# Shaping a Minibinder for QueE

The target was 7-carboxy-7-deazaguanine synthase (QueE) from Hyperthermus butylicus.

Target sequence: MSRSARRKTSALNTVLRVVEVFASIQGEGPFTGTYSVFVRLAGCNLRCPFCDTRYAWSLEAGKPLGVEELVEEIARYEPSLVVITGGEPLLQRHPLNSLVEGLESLGLRVQLETNGILPAPARDEQLWRVYHVVSPKDVPVRVPGAKLHPSWVDYARATGRAWFKFLVANEQHVREVAEYVAKLGIPRSRVYIMPLTPEKLDMKELLELHSRIASLAVKWRLNFSPRLHLLVQLP

Starting minibinder: DPEFLPIAKLVQRAAERARRQGDYAQAVFYLYLVAQLALEKGDLELAIEYLEKAAEIAQRANLRESEALVYDLLARVYEALGDKEKAEEYRRKAEEIREG

Predicted complex (target, then binder):
Amino acid sequence: MSRSARRKTSALNTVLRVVEVFASIQGEGPFTGTYSVFVRLAGCNLRCPFCDTRYAWSLEAGKPLGVEELVEEIARYEPSLVVITGGEPLLQRHPLNSLVEGLESLGLRVQLETNGILPAPARDEQLWRVYHVVSPKDVPVRVPGAKLHPSWVDYARATGRAWFKFLVANEQHVREVAEYVAKLGIPRSRVYIMPLTPEKLDMKELLELHSRIASLAVKWRLNFSPRLHLLVQLP
Amino acid sequence: DPEFLPIAKLVQRAAERARRQGDYAQAVFYLYLVAQLALEKGDLELAIEYLEKAAEIAQRANLRESEALVYDLLARVYEALGDKEKAEEYRRKAEEIREG
Repeated sequence: MSRSARRKTSALNTVLRVVEVFASIQGEGPFTGTYSVFVRLAGCNLRCPFCDTRYAWSLEAGKPLGVEELVEEIARYEPSLVVITGGEPLLQRHPLNSLVEGLESLGLRVQLETNGILPAPARDEQLWRVYHVVSPKDVPVRVPGAKLHPSWVDYARATGRAWFKFLVANEQHVREVAEYVAKLGIPRSRVYIMPLTPEKLDMKELLELHSRIASLAVKWRLNFSPRLHLLVQLP
Repeated sequence: DPEFLPIAKLVQRAAERARRQGDYAQAVFYLYLVAQLALEKGDLELAIEYLEKAAEIAQRANLRESEALVYDLLARVYEALGDKEKAEEYRRKAEEIREG
């Protein structure tokens, strides 16, 4: 029996449930502006009231795709960055590590987006070597059940490959973020505040909200994350 | 209030749409947020109005964790008003939810 046939007998570890794959610009966090391919994985362990990707909440929303097929599809876009998002991608942790292995074998740079409830990567995981933008949902937005796993702070400190991004709507939220990250020992250089955008904003409203939160970022000496894709009307 | 209007009005509209659509978790979330904006501007009476509506919805929809958060903020608003009796009442209500 060939090696490829034996690898296929572990197919549960090589299949991901994928909602969509598309090219766009990374609009948020430290890689803002980068030409990216987004891979949205199905399933989420939260039901955030402000979520604008609710169609990805159910694992059944995803189509099963083989990891090798997915790597080939992603590579055809010639991305500068592969953004793995979802729902919560770490719900499909084992096949996700296989995808990362395939992408890295082609020299493709990978960034994961996570709500940080599930633990950070272990040293023996392929995910250990990729970039992570962790978006805690317990502070300041207080989503029930959304506690950040403490391993993410340890991971960020050990690797320098994680950043923390917080949705904020006002200065009290920014104060809460500042207190939270100070208590956890997260340096300001790793912290982004981002405008919480209610649905159906027009461009004037969107710019006003960005301006307000950017001013607060400067005042509190935190990094600012736009929602650039909304400003430039890209997916 | 013109200073309050652009952001708060937007969030209020989102809350009303969510309520009409039966998305009570989202309605409570946005009512809580607009109450925080009212409190930031010092309009304590308006903050209470939004929070009482949020509490009613959370209670009816059995959104217990959200209900406790609403009571926490009500306690803070009544403390700012100088009504220590109501502030303590709402703190107790929030604790009862978390302990039950």

The structures and binding effects described here all came from prediction, and none was measured.

## The first helix and the target's Glu208

Our first design changed the binder's proline 6 to arginine, and it was computed to be favorable. The proline, in helix 1, had made no lasting contact with the target. Arginine lay against the target's Glu208 and formed a salt bridge, which probably outweighed its closeness to the target's positive Lys204 and a lost contact between binder Ile7 and target Leu209. This became the working design, the reference for what followed.

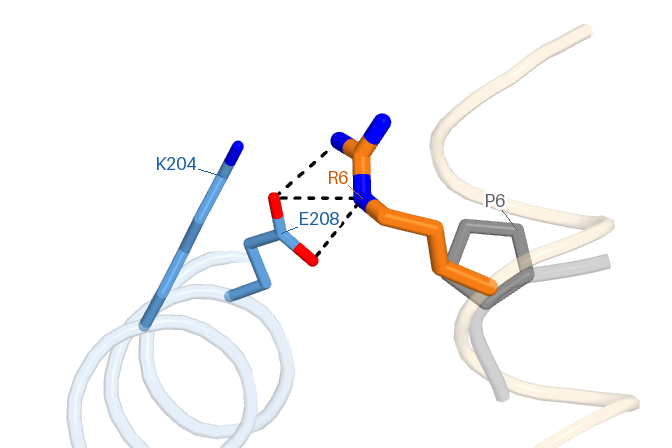
Proline 6 to arginine, with the old side chain in gray, the new one in orange, and the target's Lys204 and Glu208 in blue. The close-ups each come from a single predicted structure, whose polar contacts are dashed; only those that persist from model to model count as bonds in the text.

## The target's loop around Pro49

Over in helix 2, mutating glutamine 26 to histidine brought a large predicted loss. Glutamine had rested on the target's Pro49 and hydrogen bonded to its backbone. With histidine, the binder could not be placed reliably; perhaps the stiffer ring could not reproduce that bond.

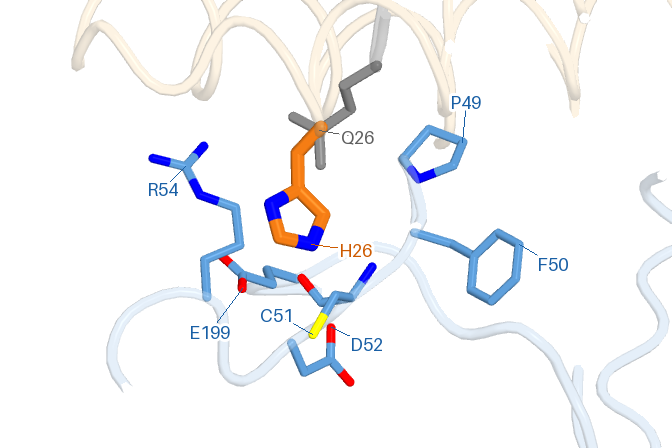
Glutamine 26 to histidine, beside the target's Pro49 to Asp52, Arg54 and Glu199.

What about glutamine 26 to glutamate? It ranked far lower, and no trustworthy complex emerged. Glutamate has nearly the shape of glutamine, but it is negative and lacks the amide's hydrogen bond donor. Either difference could have mattered beside the target's Pro49 backbone.

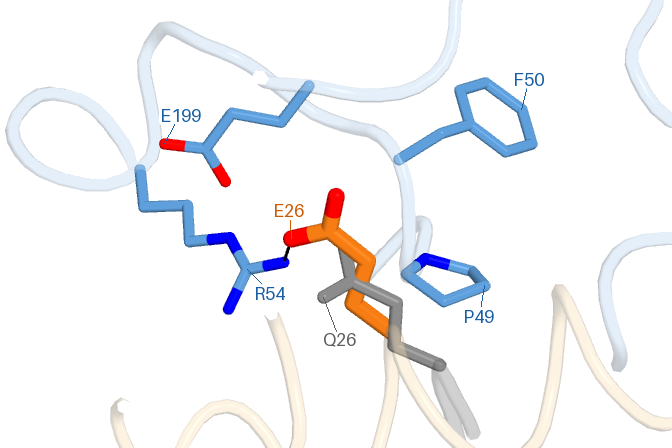
Glutamine 26 to glutamate, with the target's Pro49, Phe50, Arg54 and Glu199.

Changing glutamine 26 to arginine was predicted to strengthen binding. Arginine preserved both interactions with the target's Pro49 and added a hydrogen bond to the backbone of nearby Cys51. A long side chain rich in donors seemed to suit this loop, even with the target's positive Arg54 close by. Arg26 joined the working design.

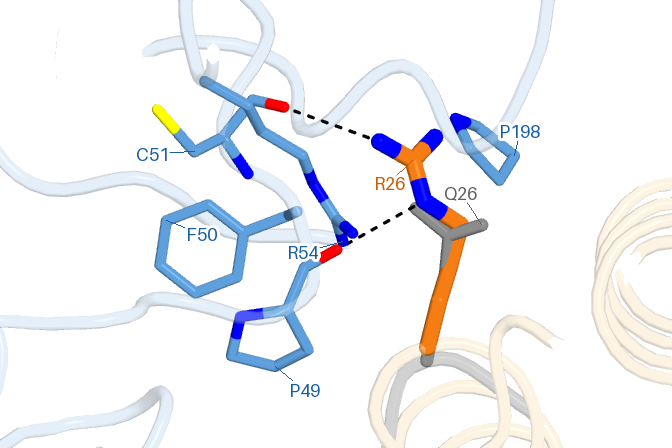
Glutamine 26 to arginine, with the target's Pro49, Phe50, Cys51 and Arg54.

## Along the binder's first two helices

The next design paired arginine 6 to lysine with glutamine 36 to leucine, and the calculation strongly disfavored it. Arg6 had bridged to the target's Glu208, while Gln36, in helix 2, had hydrogen bonded to the target's His173. Lysine keeps the charge, whereas leucine's side chain cannot hydrogen bond. Still, the new arrangement was too uncertain to read, and neither mutation was tested alone.

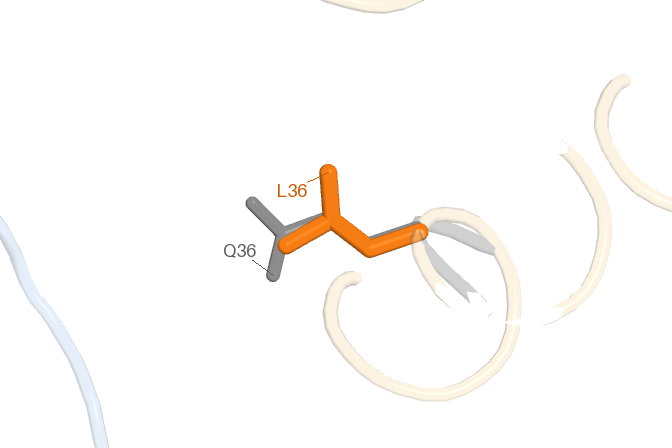
Glutamine 36 to leucine, with the old binder laid onto the new pose and no target residue near enough to draw.

Near the start of helix 1, glutamate 3 to glutamine left the ranking essentially unchanged. Glutamate had only grazed the target's Arg212, and glutamine only grazed its Glu208, so little seemed to be at stake. A salt bridge appeared between binder Arg17 and target Glu199, without evident benefit. Glu3 stayed.

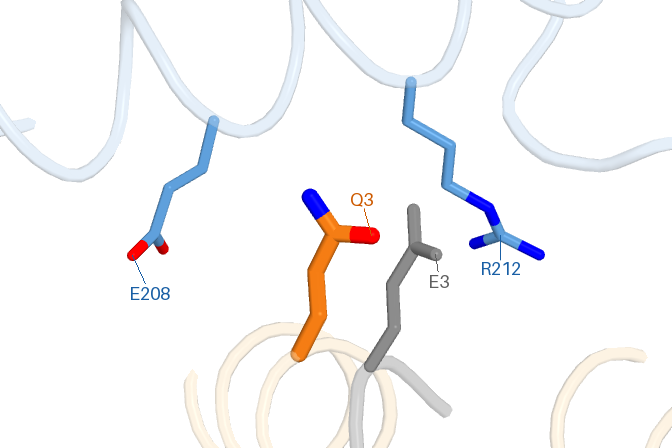
Glutamate 3 to glutamine, near the target's Glu208 and Arg212.

Leucine 33 to arginine, in helix 2, was computed to be highly unfavorable. Leucine had sat against the target's Ala169, and with arginine there was no dependable placement of the binder. A long, charged side chain was plausibly a poor match for that nonpolar contact.

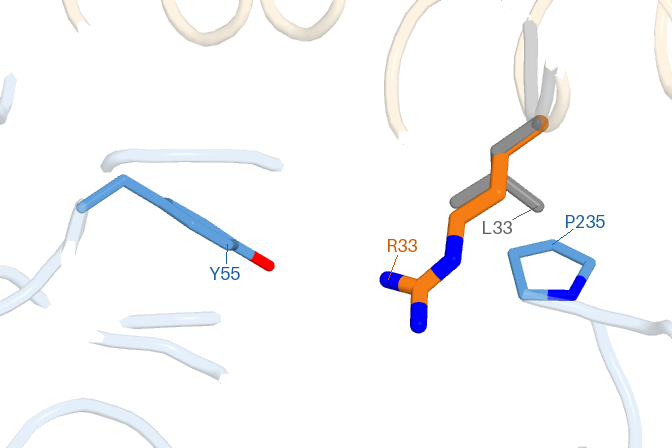
Leucine 33 to arginine, with the old binder laid onto the new pose and the target's Tyr55 and Pro235 drawn.

Then came glutamine 36 to glutamate together with serine 66 to leucine, for a predicted gain. Glu36 kept the hydrogen bond to the target's His173 and added a salt bridge to its Arg142. In helix 4, Leu66 just brushed the target's Pro49, where serine had made no steady contact. Among bonds to the target's backbone, binder Arg17 gained one to Glu199 and binder Arg26 lost the one to Pro49. The new salt bridge was a tempting explanation, but the credit belonged to the pair, and both were carried forward.

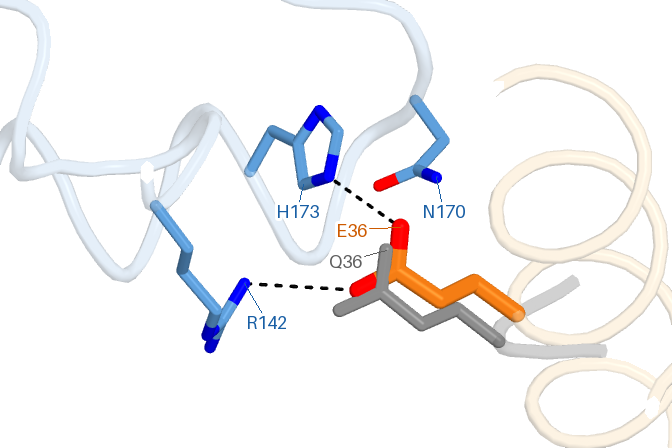
Glutamine 36 to glutamate, with the target's Arg142, Asn170 and His173.

## Helix 2 against the target's Val141 and Arg142

Phenylalanine 29 to histidine ranked far below the working design. The phenyl ring had nestled among the target's Pro49, Phe50, Val141 and Leu196. Histidine gave no convincing complex, which suggested that a smaller, more polar ring served this hydrophobic patch poorly.

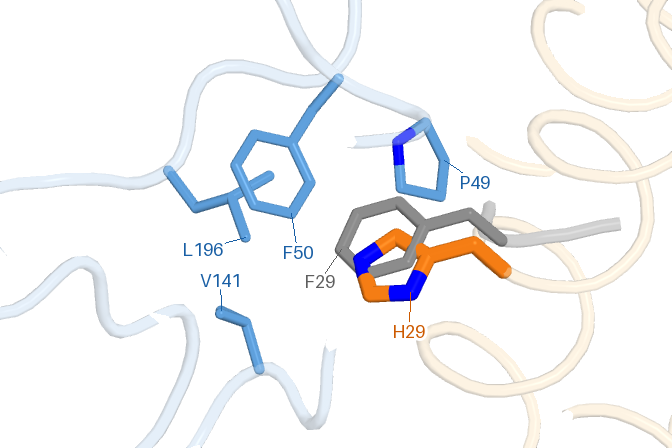
Phenylalanine 29 to histidine, among the target's Pro49, Phe50, Val141 and Leu196.

And phenylalanine 29 to tryptophan? That was predicted to weaken binding greatly. Tryptophan touched the same target residues and even hydrogen bonded to the backbone of Val141. Elsewhere, however, binder Ala14 lost target Pro198, binder Arg17 lost contacts with target Glu199 and Lys200, and binder Glu36 came near the target's negative Glu176. The bulkier ring may have shifted the whole binder.

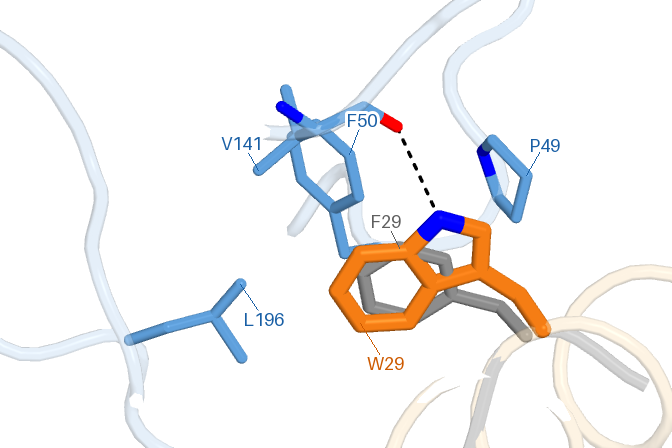
Phenylalanine 29 to tryptophan, with the target's Pro49, Phe50, Val141 and Leu196.

Further along the helix, glutamate 36 to threonine produced a large predicted loss. The binder's position became uncertain, so there were no new contacts to interpret. Short and neutral, threonine presumably could not replace glutamate's links to the target's Arg142 and His173.

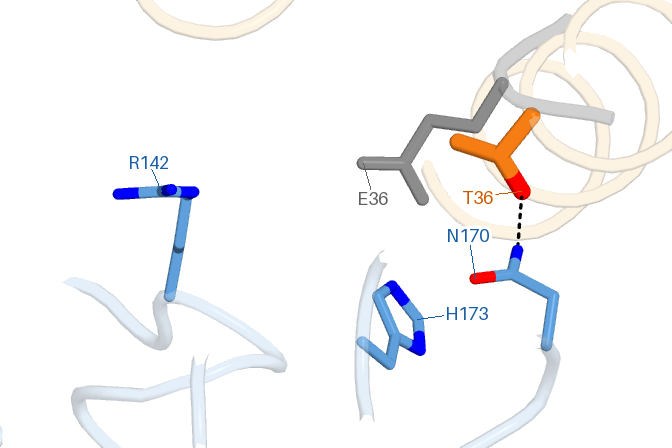
Glutamate 36 to threonine, near the target's Arg142, Asn170 and His173.

Phenylalanine 29 to tyrosine was favored by the calculation. Tyrosine stayed against the target's Pro49 and Phe50, and traded packing with its Val141 and Leu196 for a hydrogen bond to the Val141 backbone. Binder Glu36 and Leu66 also settled against target His173 and Pro49, respectively. Tryptophan had reached that backbone too, so the advantage probably lay in making the bond with a ring of phenylalanine's size. Tyr29 entered the working design.

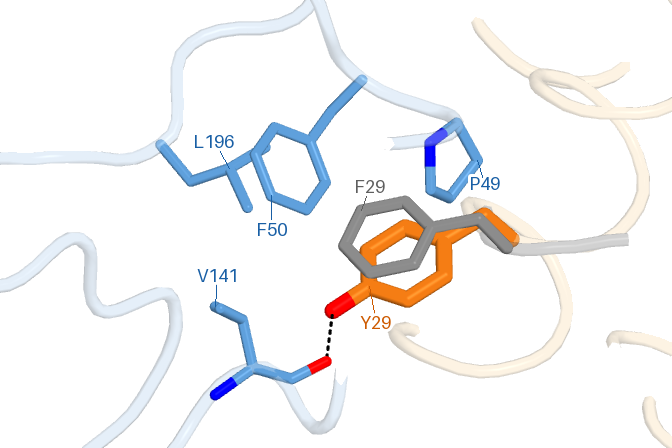
Phenylalanine 29 to tyrosine, beside the target's Pro49, Phe50, Val141 and Leu196.

## Around the target's Pro198, Arg142 and Arg54

A design combining valine 11 to tryptophan with leucine 69 to aspartate ranked slightly lower. Valine, in helix 1, had no regular partner on the target, whereas tryptophan reached its Leu196, Thr197 and Pro198. In helix 4, aspartate scarcely met the target's Arg142, on which leucine had rested, and binder Glu36 lost its salt bridge to that arginine. Gains in one place may have been offset in another, and neither mutation was kept.

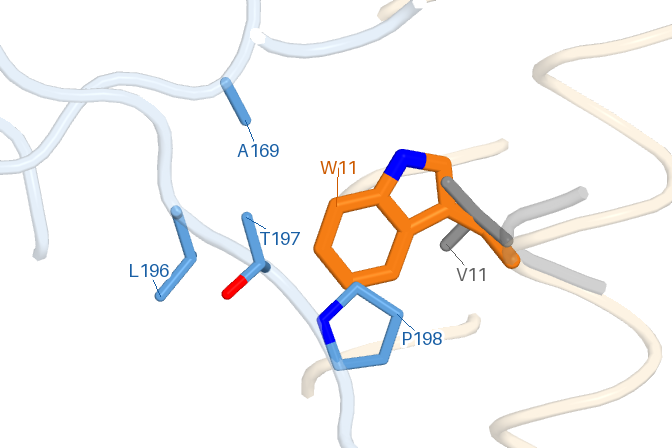
Valine 11 to tryptophan, with the target's Ala169, Leu196, Thr197 and Pro198.

Alanine 18 to arginine, with tyrosine 32 to tryptophan, was computed to be very unfavorable. Locally, both looked useful: Arg18 in helix 1 made a new salt bridge to the target's Glu199, and Trp32 in helix 2 leaned on the target's Arg142, which tyrosine had only skimmed. But binder Glu3 and Arg6 lost their salt bridges to target Arg212 and Glu208. Helix 1 may have moved, though the contacts did not clearly explain so large a drop.

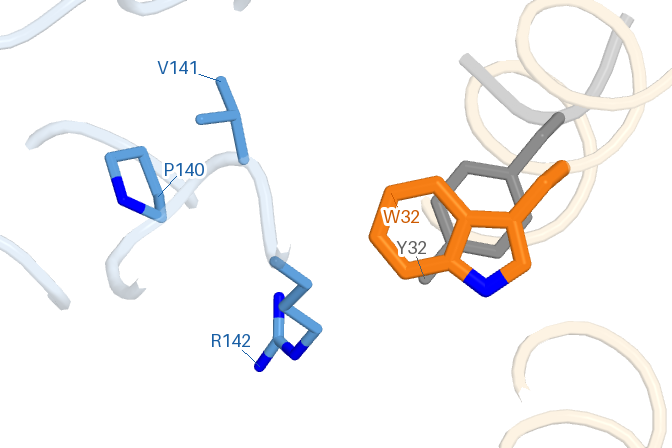
Tyrosine 32 to tryptophan, beside the target's Pro140, Val141 and Arg142.

With valine 11 to threonine and tyrosine 32 to serine, the prediction was for much weaker binding. Threonine, like valine, had no stable target contact, and serine gave up the light touch on the target's Arg142. Binder Glu3 and Leu10 also parted from target Arg212 and Leu209. Tyr32 might have supported the binder's own structure, but it was never changed alone, so the cause remained open.

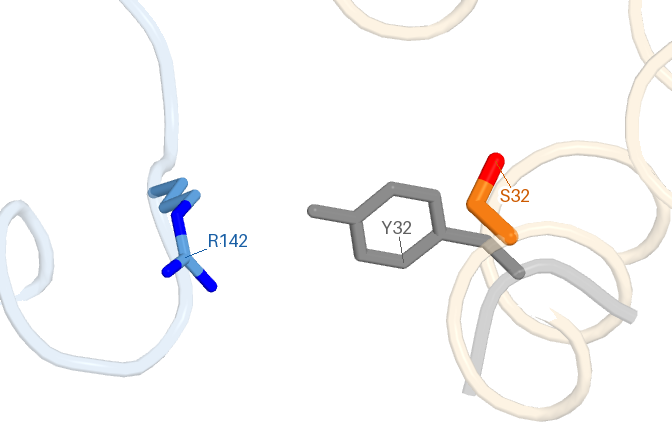
Tyrosine 32 to serine, with the target's Arg142.

Next, valine 11 to tyrosine came with alanine 25 to aspartate, and the design ranked higher. Tyr11 reached the target's Ala169 and Pro198 and hydrogen bonded to its Leu196 backbone. In helix 2, Asp25 turned alanine's faint contacts into packing against target Pro49 and a salt bridge with target Arg54, while binder Asp23 lost its own bridge to that arginine. Either mutation could have helped, and the working design took both.

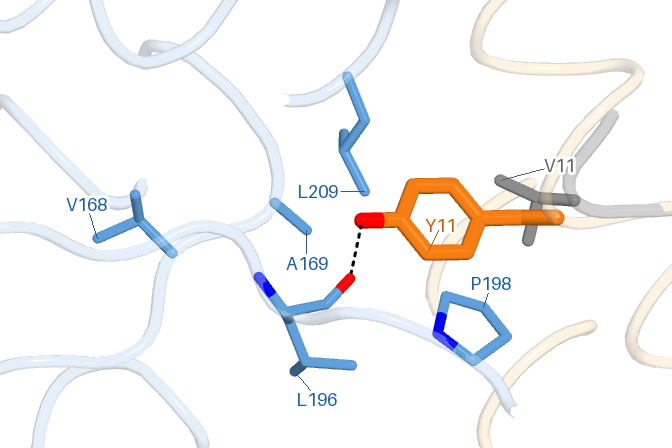
Valine 11 to tyrosine, among the target's Val168, Ala169, Leu196, Pro198 and Leu209.

Arginine 26 to tryptophan was disfavored by the calculation. By now, Arg26 had a salt bridge to the target's Glu199 as well as its bond to the Cys51 backbone. Tryptophan bonded to the target's backbone at both Pro49 and Cys51, but had no charge to offer Glu199. Binder Arg6 also lost its bridge to target Glu208. Those losses may have outweighed the added contacts, and Arg26 remained.

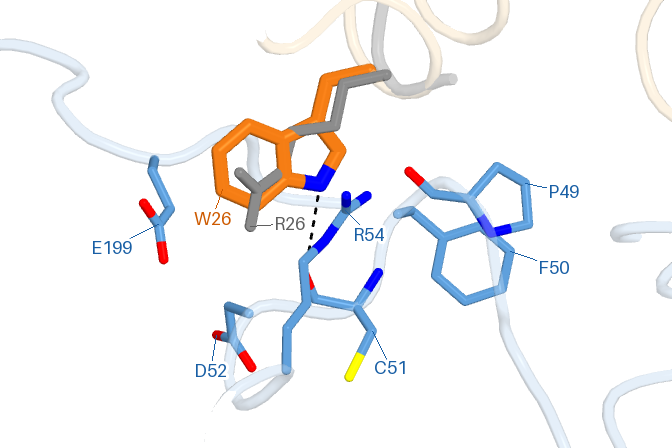
Arginine 26 to tryptophan, with the target's Pro49 to Asp52, Arg54 and Glu199.

## The whole interface

The best design overall was the one that added Tyr11 and Asp25 to Arg6, Arg26, Tyr29, Glu36 and Leu66. It ranked far higher than the start, and its interface was predicted with confidence.

Final sequence: DPEFLRIAKLYQRAAERARRQGDYDRAVYYLYLVAELALEKGDLELAIEYLEKAAEIAQRANLRELEALVYDLLARVYEALGDKEKAEEYRRKAEEIREG

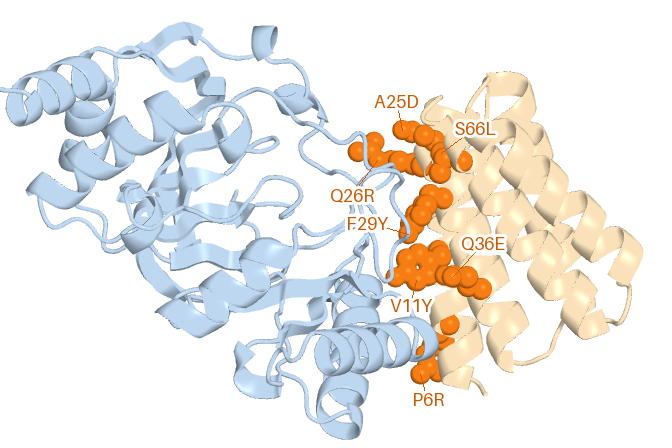
The final complex, with the target in pale blue, the binder in pale orange, and side chains that differ from the start as orange spheres.

So what did this target want from a binder? On helix 2, the predictions favored arginine at 26, donating to the target's loop backbone, and tyrosine at 29, joining hydrophobic packing with a backbone hydrogen bond. They also favored keeping leucine at 33 and, at 36, a polar side chain long enough to reach the target's His173. On helix 1, they favored arginine at 6, facing the target's Glu208. Glutamate at 36 with leucine at 66, and tyrosine at 11 with aspartate at 25, were supported only as pairs.

The predictions argued against histidine, glutamate or tryptophan at 26, histidine or tryptophan at 29, arginine at 33 and threonine at 36, and they suggested caution in replacing Tyr32. Extra local contacts were not enough: every tryptophan made some, yet each of those designs lost contacts elsewhere and ranked lower.